Mutations in a helical minibinder against a DUF2188 domain-containing protein

The target, a DUF2188 domain-containing protein from Cryobacterium glaciale, was represented by this sequence: MATGDISTYNEDGTWKSAVEGSSRAAHVGGTKAEQQAIGKDLAKGRRVEHTVRNLNGQIAQKNSYGNDAYPPAG

The starting binder had 71 residues: PPPKLSMSEANRHLKRNMREIERLVGPGSPVYQRFDRLIAEAQDLPAKAMHRAADRIVDEMERALARLRAQ

Co-folded model of the target and the binder:
């Protein structure tokens, strides 16, 4: 888990997506599937890892979206 | 039946109890795997049903822990 990665989780019955290291959720609400899709899009846009957590806090899914995707510029 | 725990309390108890079950029986145990599946199913429910399911799962985990500790 690295600062800047995206986590999707449930807090007090509300699904949220947050940037790791931030004290605030970037997006909140919806079903698990809806918020997971939002978190995925955030991670893709930021080219970081997306972690989805179960109700008990355990990692259910983890996907990396190009943490080393710079082609050689020449 | 109304849940005994708030959803916040249920989340905390699920986390704590799942860690303890894993410690006692391991993640490959049928007991652990059953609770893992129950949690996965609960989190796909609408919020009110999810809350009731989480509360019930916590109760079941506490009963399972009592049995495991008595062994």
């Amino acid at each position: 888990m690295a600062t800047g990665d995206i986590s999707t989780y449930n807090e007090d019955g509300t699904w949220k997506s947050a940037v790791e290291g931030s004290s605030r959720a970037a997006h909140v609400g919806g079903t698990k599937a809806e918020q997971q899709a939002i978190g995925k899009d955030l991670a893709k846009g930021r080219r970081v890892e997306h972690t989805v957590r179960n109700l008990n806090g355990q990692i259910a899914q983890k996907n990396s979206y190009g943490n080393d995707a710079y082609p050689p510029a020449g | 039946p109304p849940p005994k725990l708030s959803m916040s309390e249920a989340n905390r108890h699920l986390k704590r109890n799942m860690r303890e079950i894993e410690r006692l029986v391991g993640p490959g145990s049928p007991v652990y795997q059953r609770f893992d599946r129950l949690i996965a199913e609960a989190q796909d429910l609408p919020a009110k049903a999810m809350h009731r399911a989480a509360d019930r799962i916590v109760d079941e985990m506490e009963r399972a822990l009592a049995r495991l500790r008595a062994q």

The site centred on two target loops, one carrying Asp12 and Gly13, the other Asn54, Leu55, Asn56 and Gln58, with Trp15 on a neighbouring strand and Lys32 on a helix. The binder's first helix met both loops, its second lay along the latter and reached Trp15 and Lys32, and its third touched Leu55. Below, residues belong to the binder unless assigned to the target.

All structures and changes in binding were predicted, and none was measured. Each variant was made from, and compared with, the best design so far, called the reference.

1. Serine in place of Gln43, in the second helix, scored far above the starting design and became the reference. Glutamine had rested against target Trp15, Lys32, Asn54 and Leu55 and hydrogen-bonded to that asparagine. Serine packed only against target Trp15 and Asn54, but preserved a hydrogen bond to the backbone of target Leu55. A short side chain may have made this bond with less crowding.

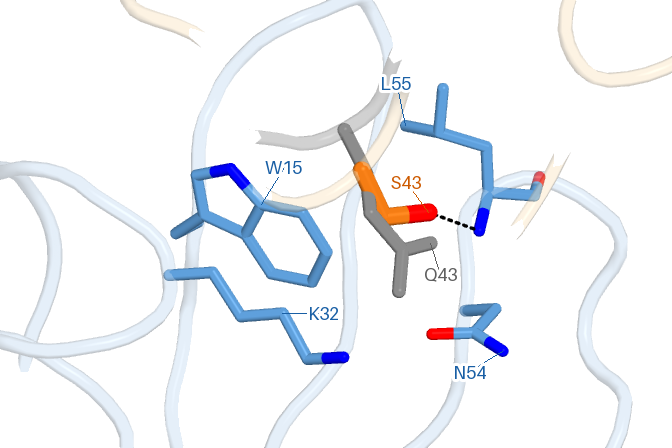
Serine (orange) in place of Gln43 (gray), with target Trp15, Lys32, Asn54 and Leu55 (blue). Throughout, dashed lines are the polar contacts of just the one model drawn; a bond that most other predictions lack is treated as absent in the text.

2. Aspartate in place of Ala40, in the second helix, was computed to be unfavorable and was dropped. Alanine had grazed target Asn54, whereas aspartate formed a salt bridge with target Lys32. However, Ser43 lost its bond to the target Leu55 backbone, which perhaps mattered more than the new charge pair.

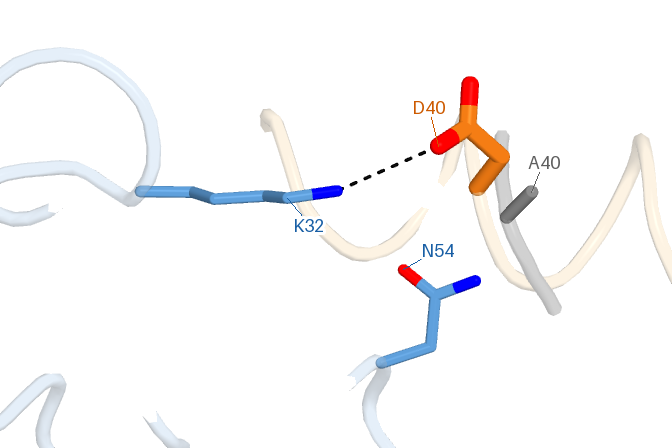
Aspartate in place of Ala40, with target Lys32 and Asn54.

3. Phenylalanine in place of Leu14, aspartate in place of Ala42 and glycine in place of Asp44 scored far below the reference. Leu14 had packed against target Leu55 and Asn56, Ala42 had brushed target Leu55, and Asp44 had paired with target Lys32. The variant could not be placed reliably, so its contacts offered no explanation.

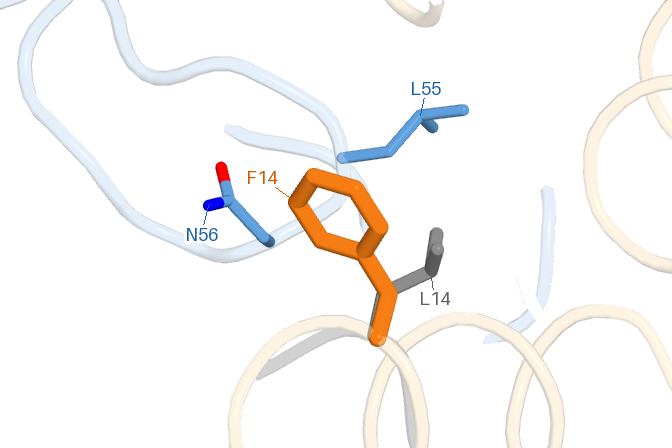
Phenylalanine in place of Leu14, laid onto the earlier design's pose, with target Leu55 and Asn56.

4. Glutamine in place of Lys15, in the first helix, scored level with the reference and was not kept. Packing against target Asn56 faded to a light touch, suggesting that lysine had contributed little there.

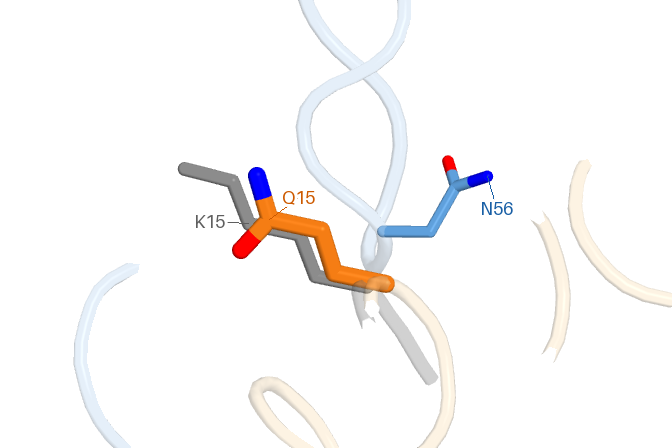
Glutamine in place of Lys15, with target Asn56.

5. Lysine in place of Ala40 and leucine in place of Ala42 were expected to hurt binding greatly. The alanines had just reached target Asn54 and Leu55, respectively. Larger side chains may have crowded that loop, but no dependable model of the complex emerged to show it.

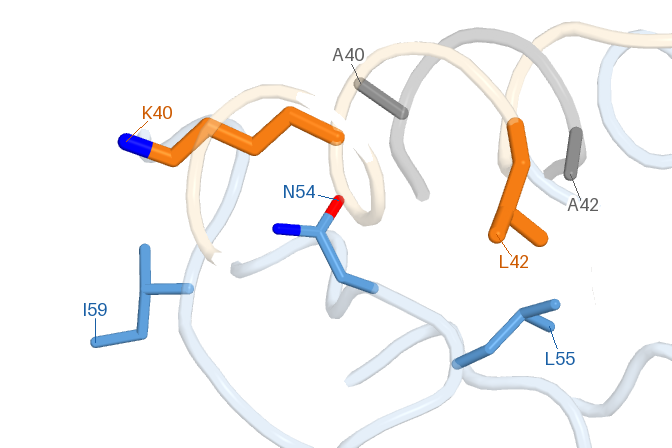
Lysine and leucine in place of Ala40 and Ala42, with target Asn54, Leu55 and Ile59.

6. With leucine in place of Met7 and threonine in place of Lys15, the variant scored far below the reference. Methionine had spanned target Asp12, Gly13 and Leu55; the branched leucine reached only the glycine. Threonine gained a hydrogen bond to the target Asn56 backbone, but Asn11 lost its own to the target Asp12 backbone. The first helix was probably less well seated, though neither mutation was tested alone.

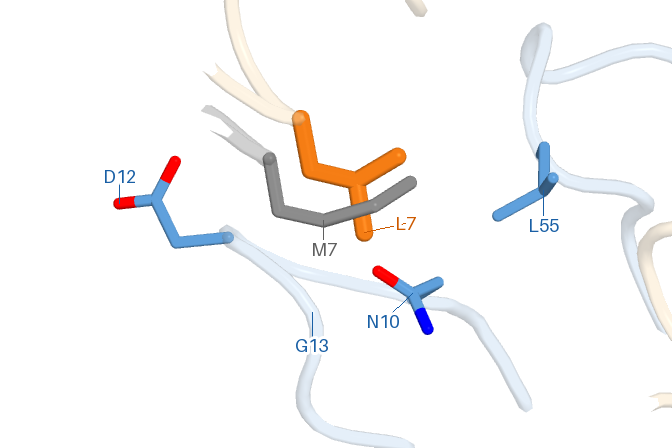
Leucine in place of Met7, with target Asp12, Gly13 and Leu55.

7. Arginines in place of His13 and Ala47 were computed to be favorable, and both were carried forward. Position 13 made no lasting target contact before or after. Arg47, in the third helix, skimmed target Asp12, Gly13 and Thr14, where alanine had had no stable contact. Added positive charge may have suited this acidic loop, but the two contributions could not be separated.

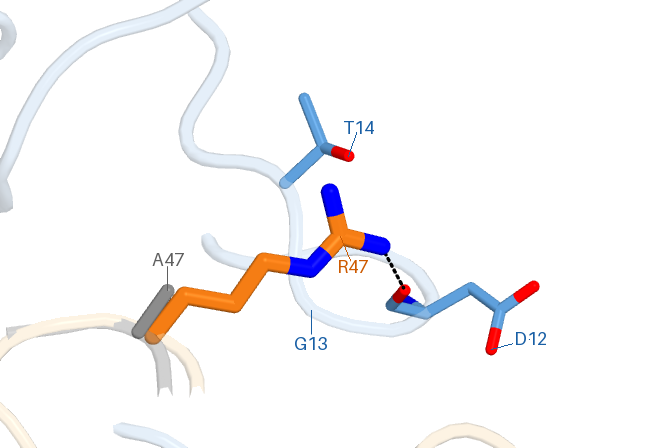
Arginine in place of Ala47, with target Asp12, Gly13 and Thr14.

8. Glutamate in place of Asn11 and phenylalanine in place of Arg47 scored far below the reference. Asn11 had bridged the loops through hydrogen bonds to the backbones of target Asp12 and Leu55. Glutamate bonded to the backbones of target Asp12 and Gly13, giving up the bridge and bringing like charges together, both plausible costs. Phe47 packed against target Gly13, while Met7 lost that contact.

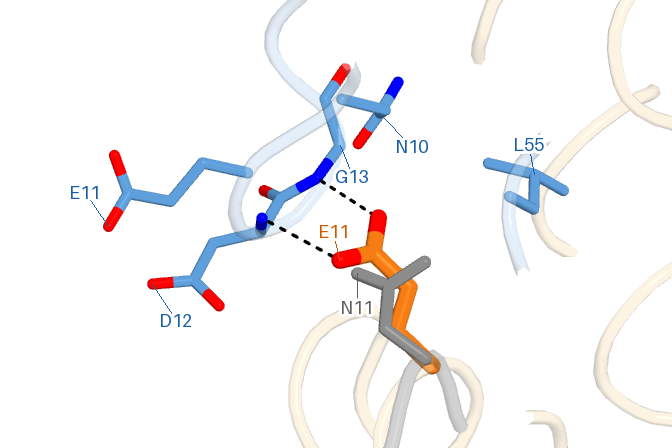
Glutamate in place of Asn11, with target Asp12, Gly13 and Leu55.

9. Threonine in place of Asn11, with tyrosine in place of Ser43, was computed to be highly unfavorable. Both original residues had bonded to the target Leu55 backbone. Threonine may have been too short and tyrosine too bulky, although the predicted arrangement was too uncertain to tell.

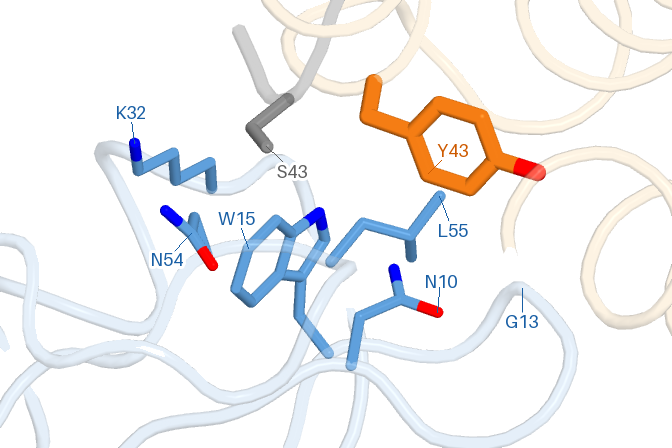
Tyrosine in place of Ser43, with target Trp15, Lys32, Asn54 and Leu55.

10. Leucine in place of Ala10, glutamine in place of Lys15 and asparagine in place of Asp44 were expected to help, and all entered the reference. Position 10 still had no regular target contact, Gln15 only grazed target Asn56, and Asn44 reduced a salt bridge with target Lys32 to a faint touch. These contacts did not explain the gain. Since Gln15 alone had been neutral, the other mutations were likelier sources.

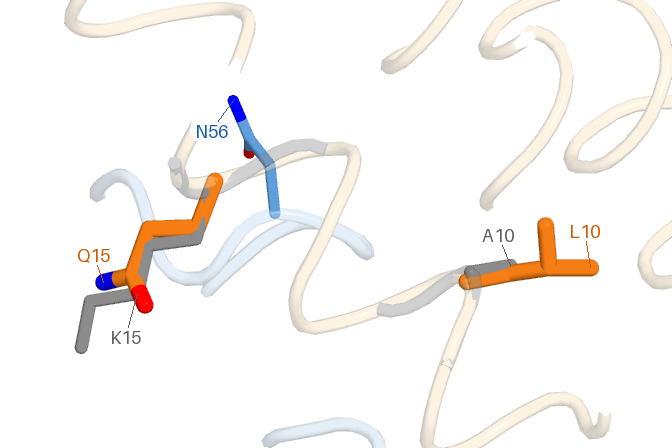
Glutamine and leucine in place of Lys15 and Ala10, with target Asn56.

11. Alanine in place of Leu14 and arginine in place of Leu45 scored above the reference and were retained. Position 45, in a loop, made no consistent target contact in either form. Ala14 stayed against target Asn56, but both it and Met7 left target Leu55, against which Ile39 and Ala54 now packed. Asn11 also gained a hydrogen bond to target Asn10. Less bulk at position 14 may have let the helices resettle.

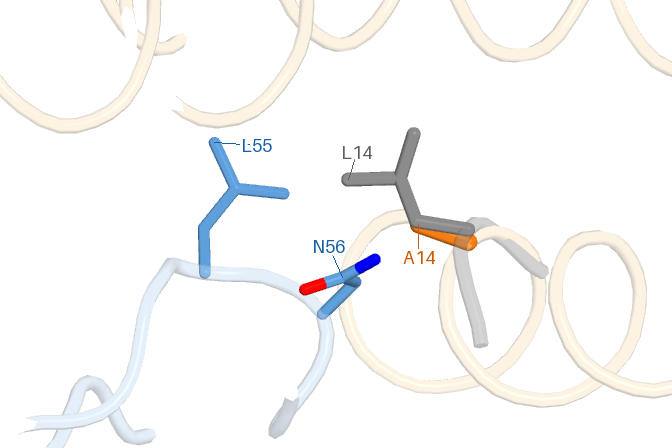
Alanine in place of Leu14, with target Leu55 and Asn56.

12. Alanine in place of Ser8, glutamine in place of Ile39 and tyrosine in place of Met50 were together computed to be very unfavorable. Ser8 had held target Asp12, Ile39 had covered target Leu55 and Asn56, and Met50 had lain against target Gly13, Trp15 and Leu55. No trustworthy complex was obtained, so disrupted hydrophobic packing remained a conjecture.

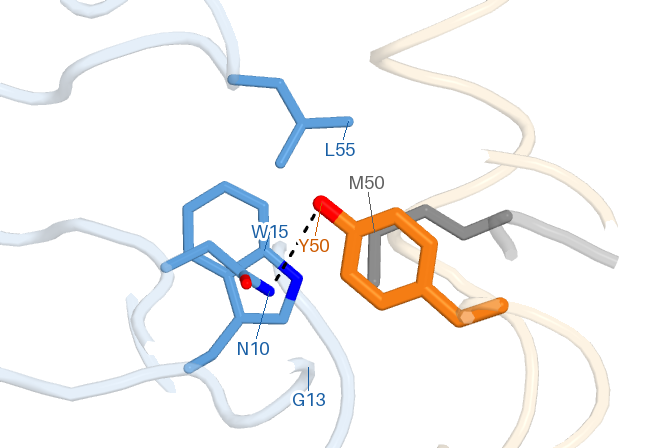
Tyrosine in place of Met50, with target Gly13, Trp15 and Leu55.

13. Asparagine in place of Met18, in the first helix, was computed to be neutral and was not adopted. A hydrogen bond replaced packing against target Gln58, while Tyr32 lost its bond to the same residue. The changes apparently cancelled.

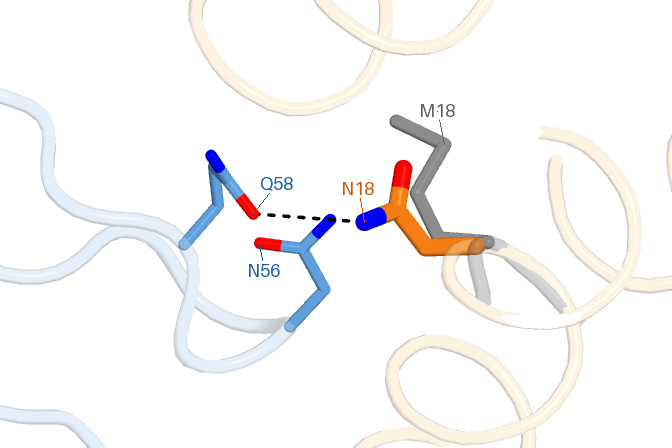
Asparagine in place of Met18, with target Asn56 and Gln58.

14. Glutamine in place of Asn11 and threonine in place of Met50 scored far below the reference. Glutamine kept asparagine's hydrogen-bonding partners, but threonine lost target Gly13 and Trp15, retaining only target Leu55. Ile39 and Ala54 left that leucine as Met7 returned to it, and Ala14 left target Asn56. Lost packing seemed to outweigh added bonds, including one from Ser43 to target Asn54; either mutation could have been responsible.

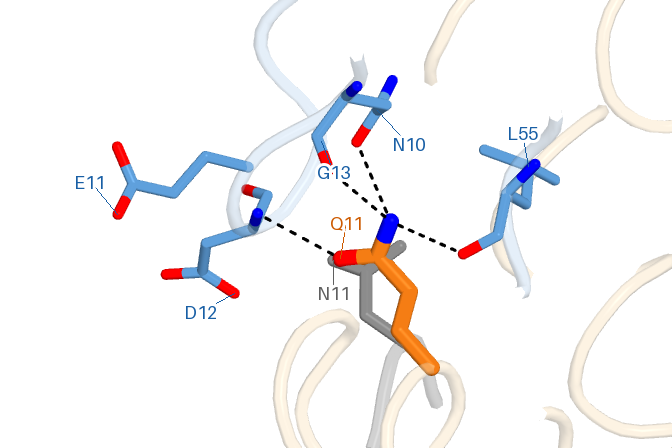
Glutamine in place of Asn11, with target Asn10, Asp12 and Leu55.

15. Phenylalanine in place of Tyr32 and glycines in place of Ala40 and Arg47 scored about the same as the reference, which stood. Phenylalanine lacked the hydroxyl for bonding to target Gln58, and Gly40, like alanine, brushed target Asn54. Arg47 had by now packed against target Gly13 and bonded to target Thr14 and the target Asp12 backbone, all of which glycine gave up. New bonds from the Ser8 side chain to target Asp12 and from Asn44 to target Lys32 may have compensated.

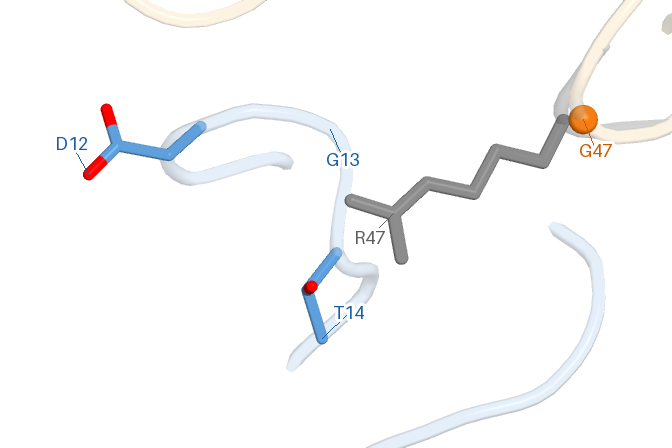
Glycine in place of Arg47, with target Asp12, Gly13 and Thr14.

16. Arginine in place of Ser8 and valine in place of Asn11 were expected to hurt severely. Arg8 still lay against target Asp12, but without the earlier backbone hydrogen bond or any salt bridge. Nonpolar valine merely grazed target Leu55 and made none of asparagine's bonds, a likely cost. Arg47 also lost its bond to the target Asp12 backbone.

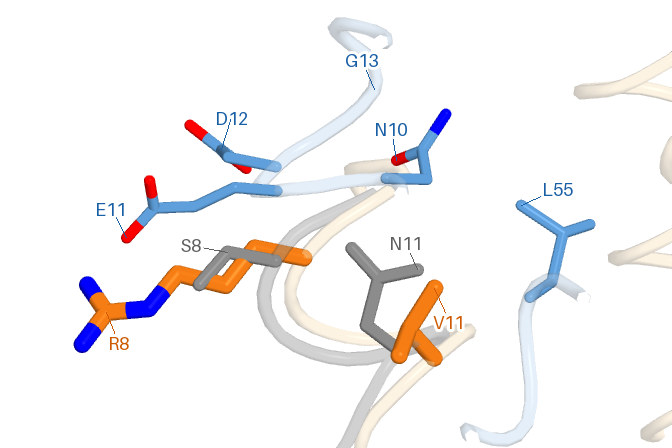
Valine and arginine in place of Asn11 and Ser8, with target Asn10, Asp12 and Leu55.

17. With aspartate in place of Asn11 and glutamate in place of Asp36, the variant scored far below the reference. Asp11 bonded only to the target Asn56 backbone, presumably because a carboxylate cannot donate hydrogen bonds as an amide does. Glu36 gained only a glancing contact with target Gln58, while Tyr32 lost its bond to that residue and Arg47 its bond to target Asp12.

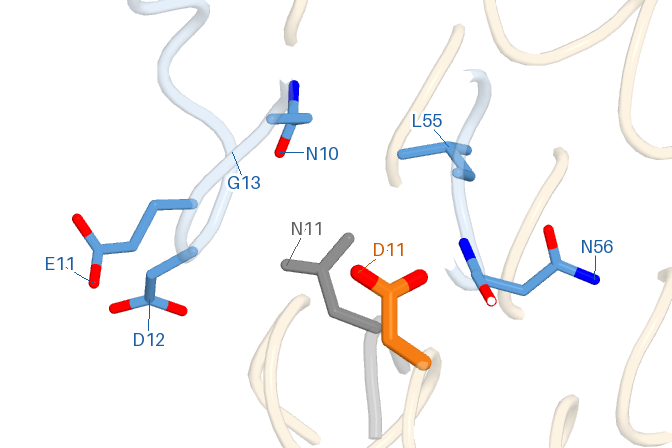
Aspartate in place of Asn11, with target Asn10, Asp12, Leu55 and Asn56.

The best design was variant 11, which scored far above the start and had a confidently predicted interface. It carried Leu10, Arg13, Ala14, Gln15, Ser43, Asn44, Arg45 and Arg47: PPPKLSMSELNRRAQRNMREIERLVGPGSPVYQRFDRLIAEASNRPRKAMHRAADRIVDEMERALARLRAQ

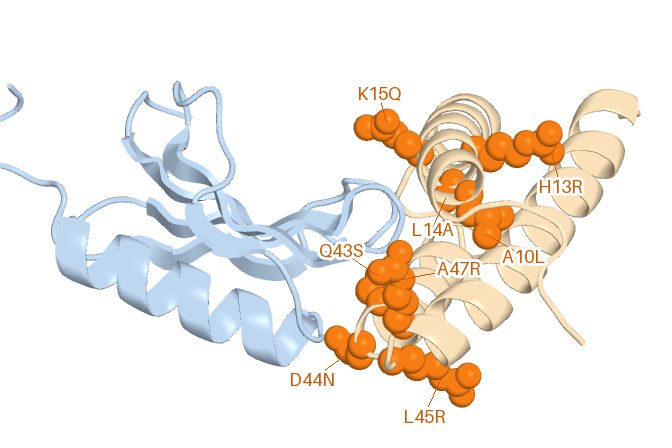
The final complex, with the target pale blue, the binder pale orange and side chains differing from the start as orange spheres.

The predictions favored a binder that hydrogen-bonded to the backbones of both target loops and surrounded target Leu55 with nonpolar side chains. This meant asparagine at position 11 and a small polar serine at 43, the only mutation shown to help alone. Ile39, Met50 and Ala54 supplied the packing around target Leu55, with flexible Met7 against target Asp12 and Gly13 and a small residue at 14. Positions 15, 18, 32 and 47 appeared more tolerant.

The predictions argued against replacing Asn11, whether with acidic, branched or longer side chains, and against replacing Met7 or Met50, although all such mutations came with others. They also disfavored variants with a charge at 40 or a larger residue at 42. New salt bridges or hydrogen bonds seemed a poor trade when they cost the backbone bonds of Asn11 or Ser43, or the packing around them.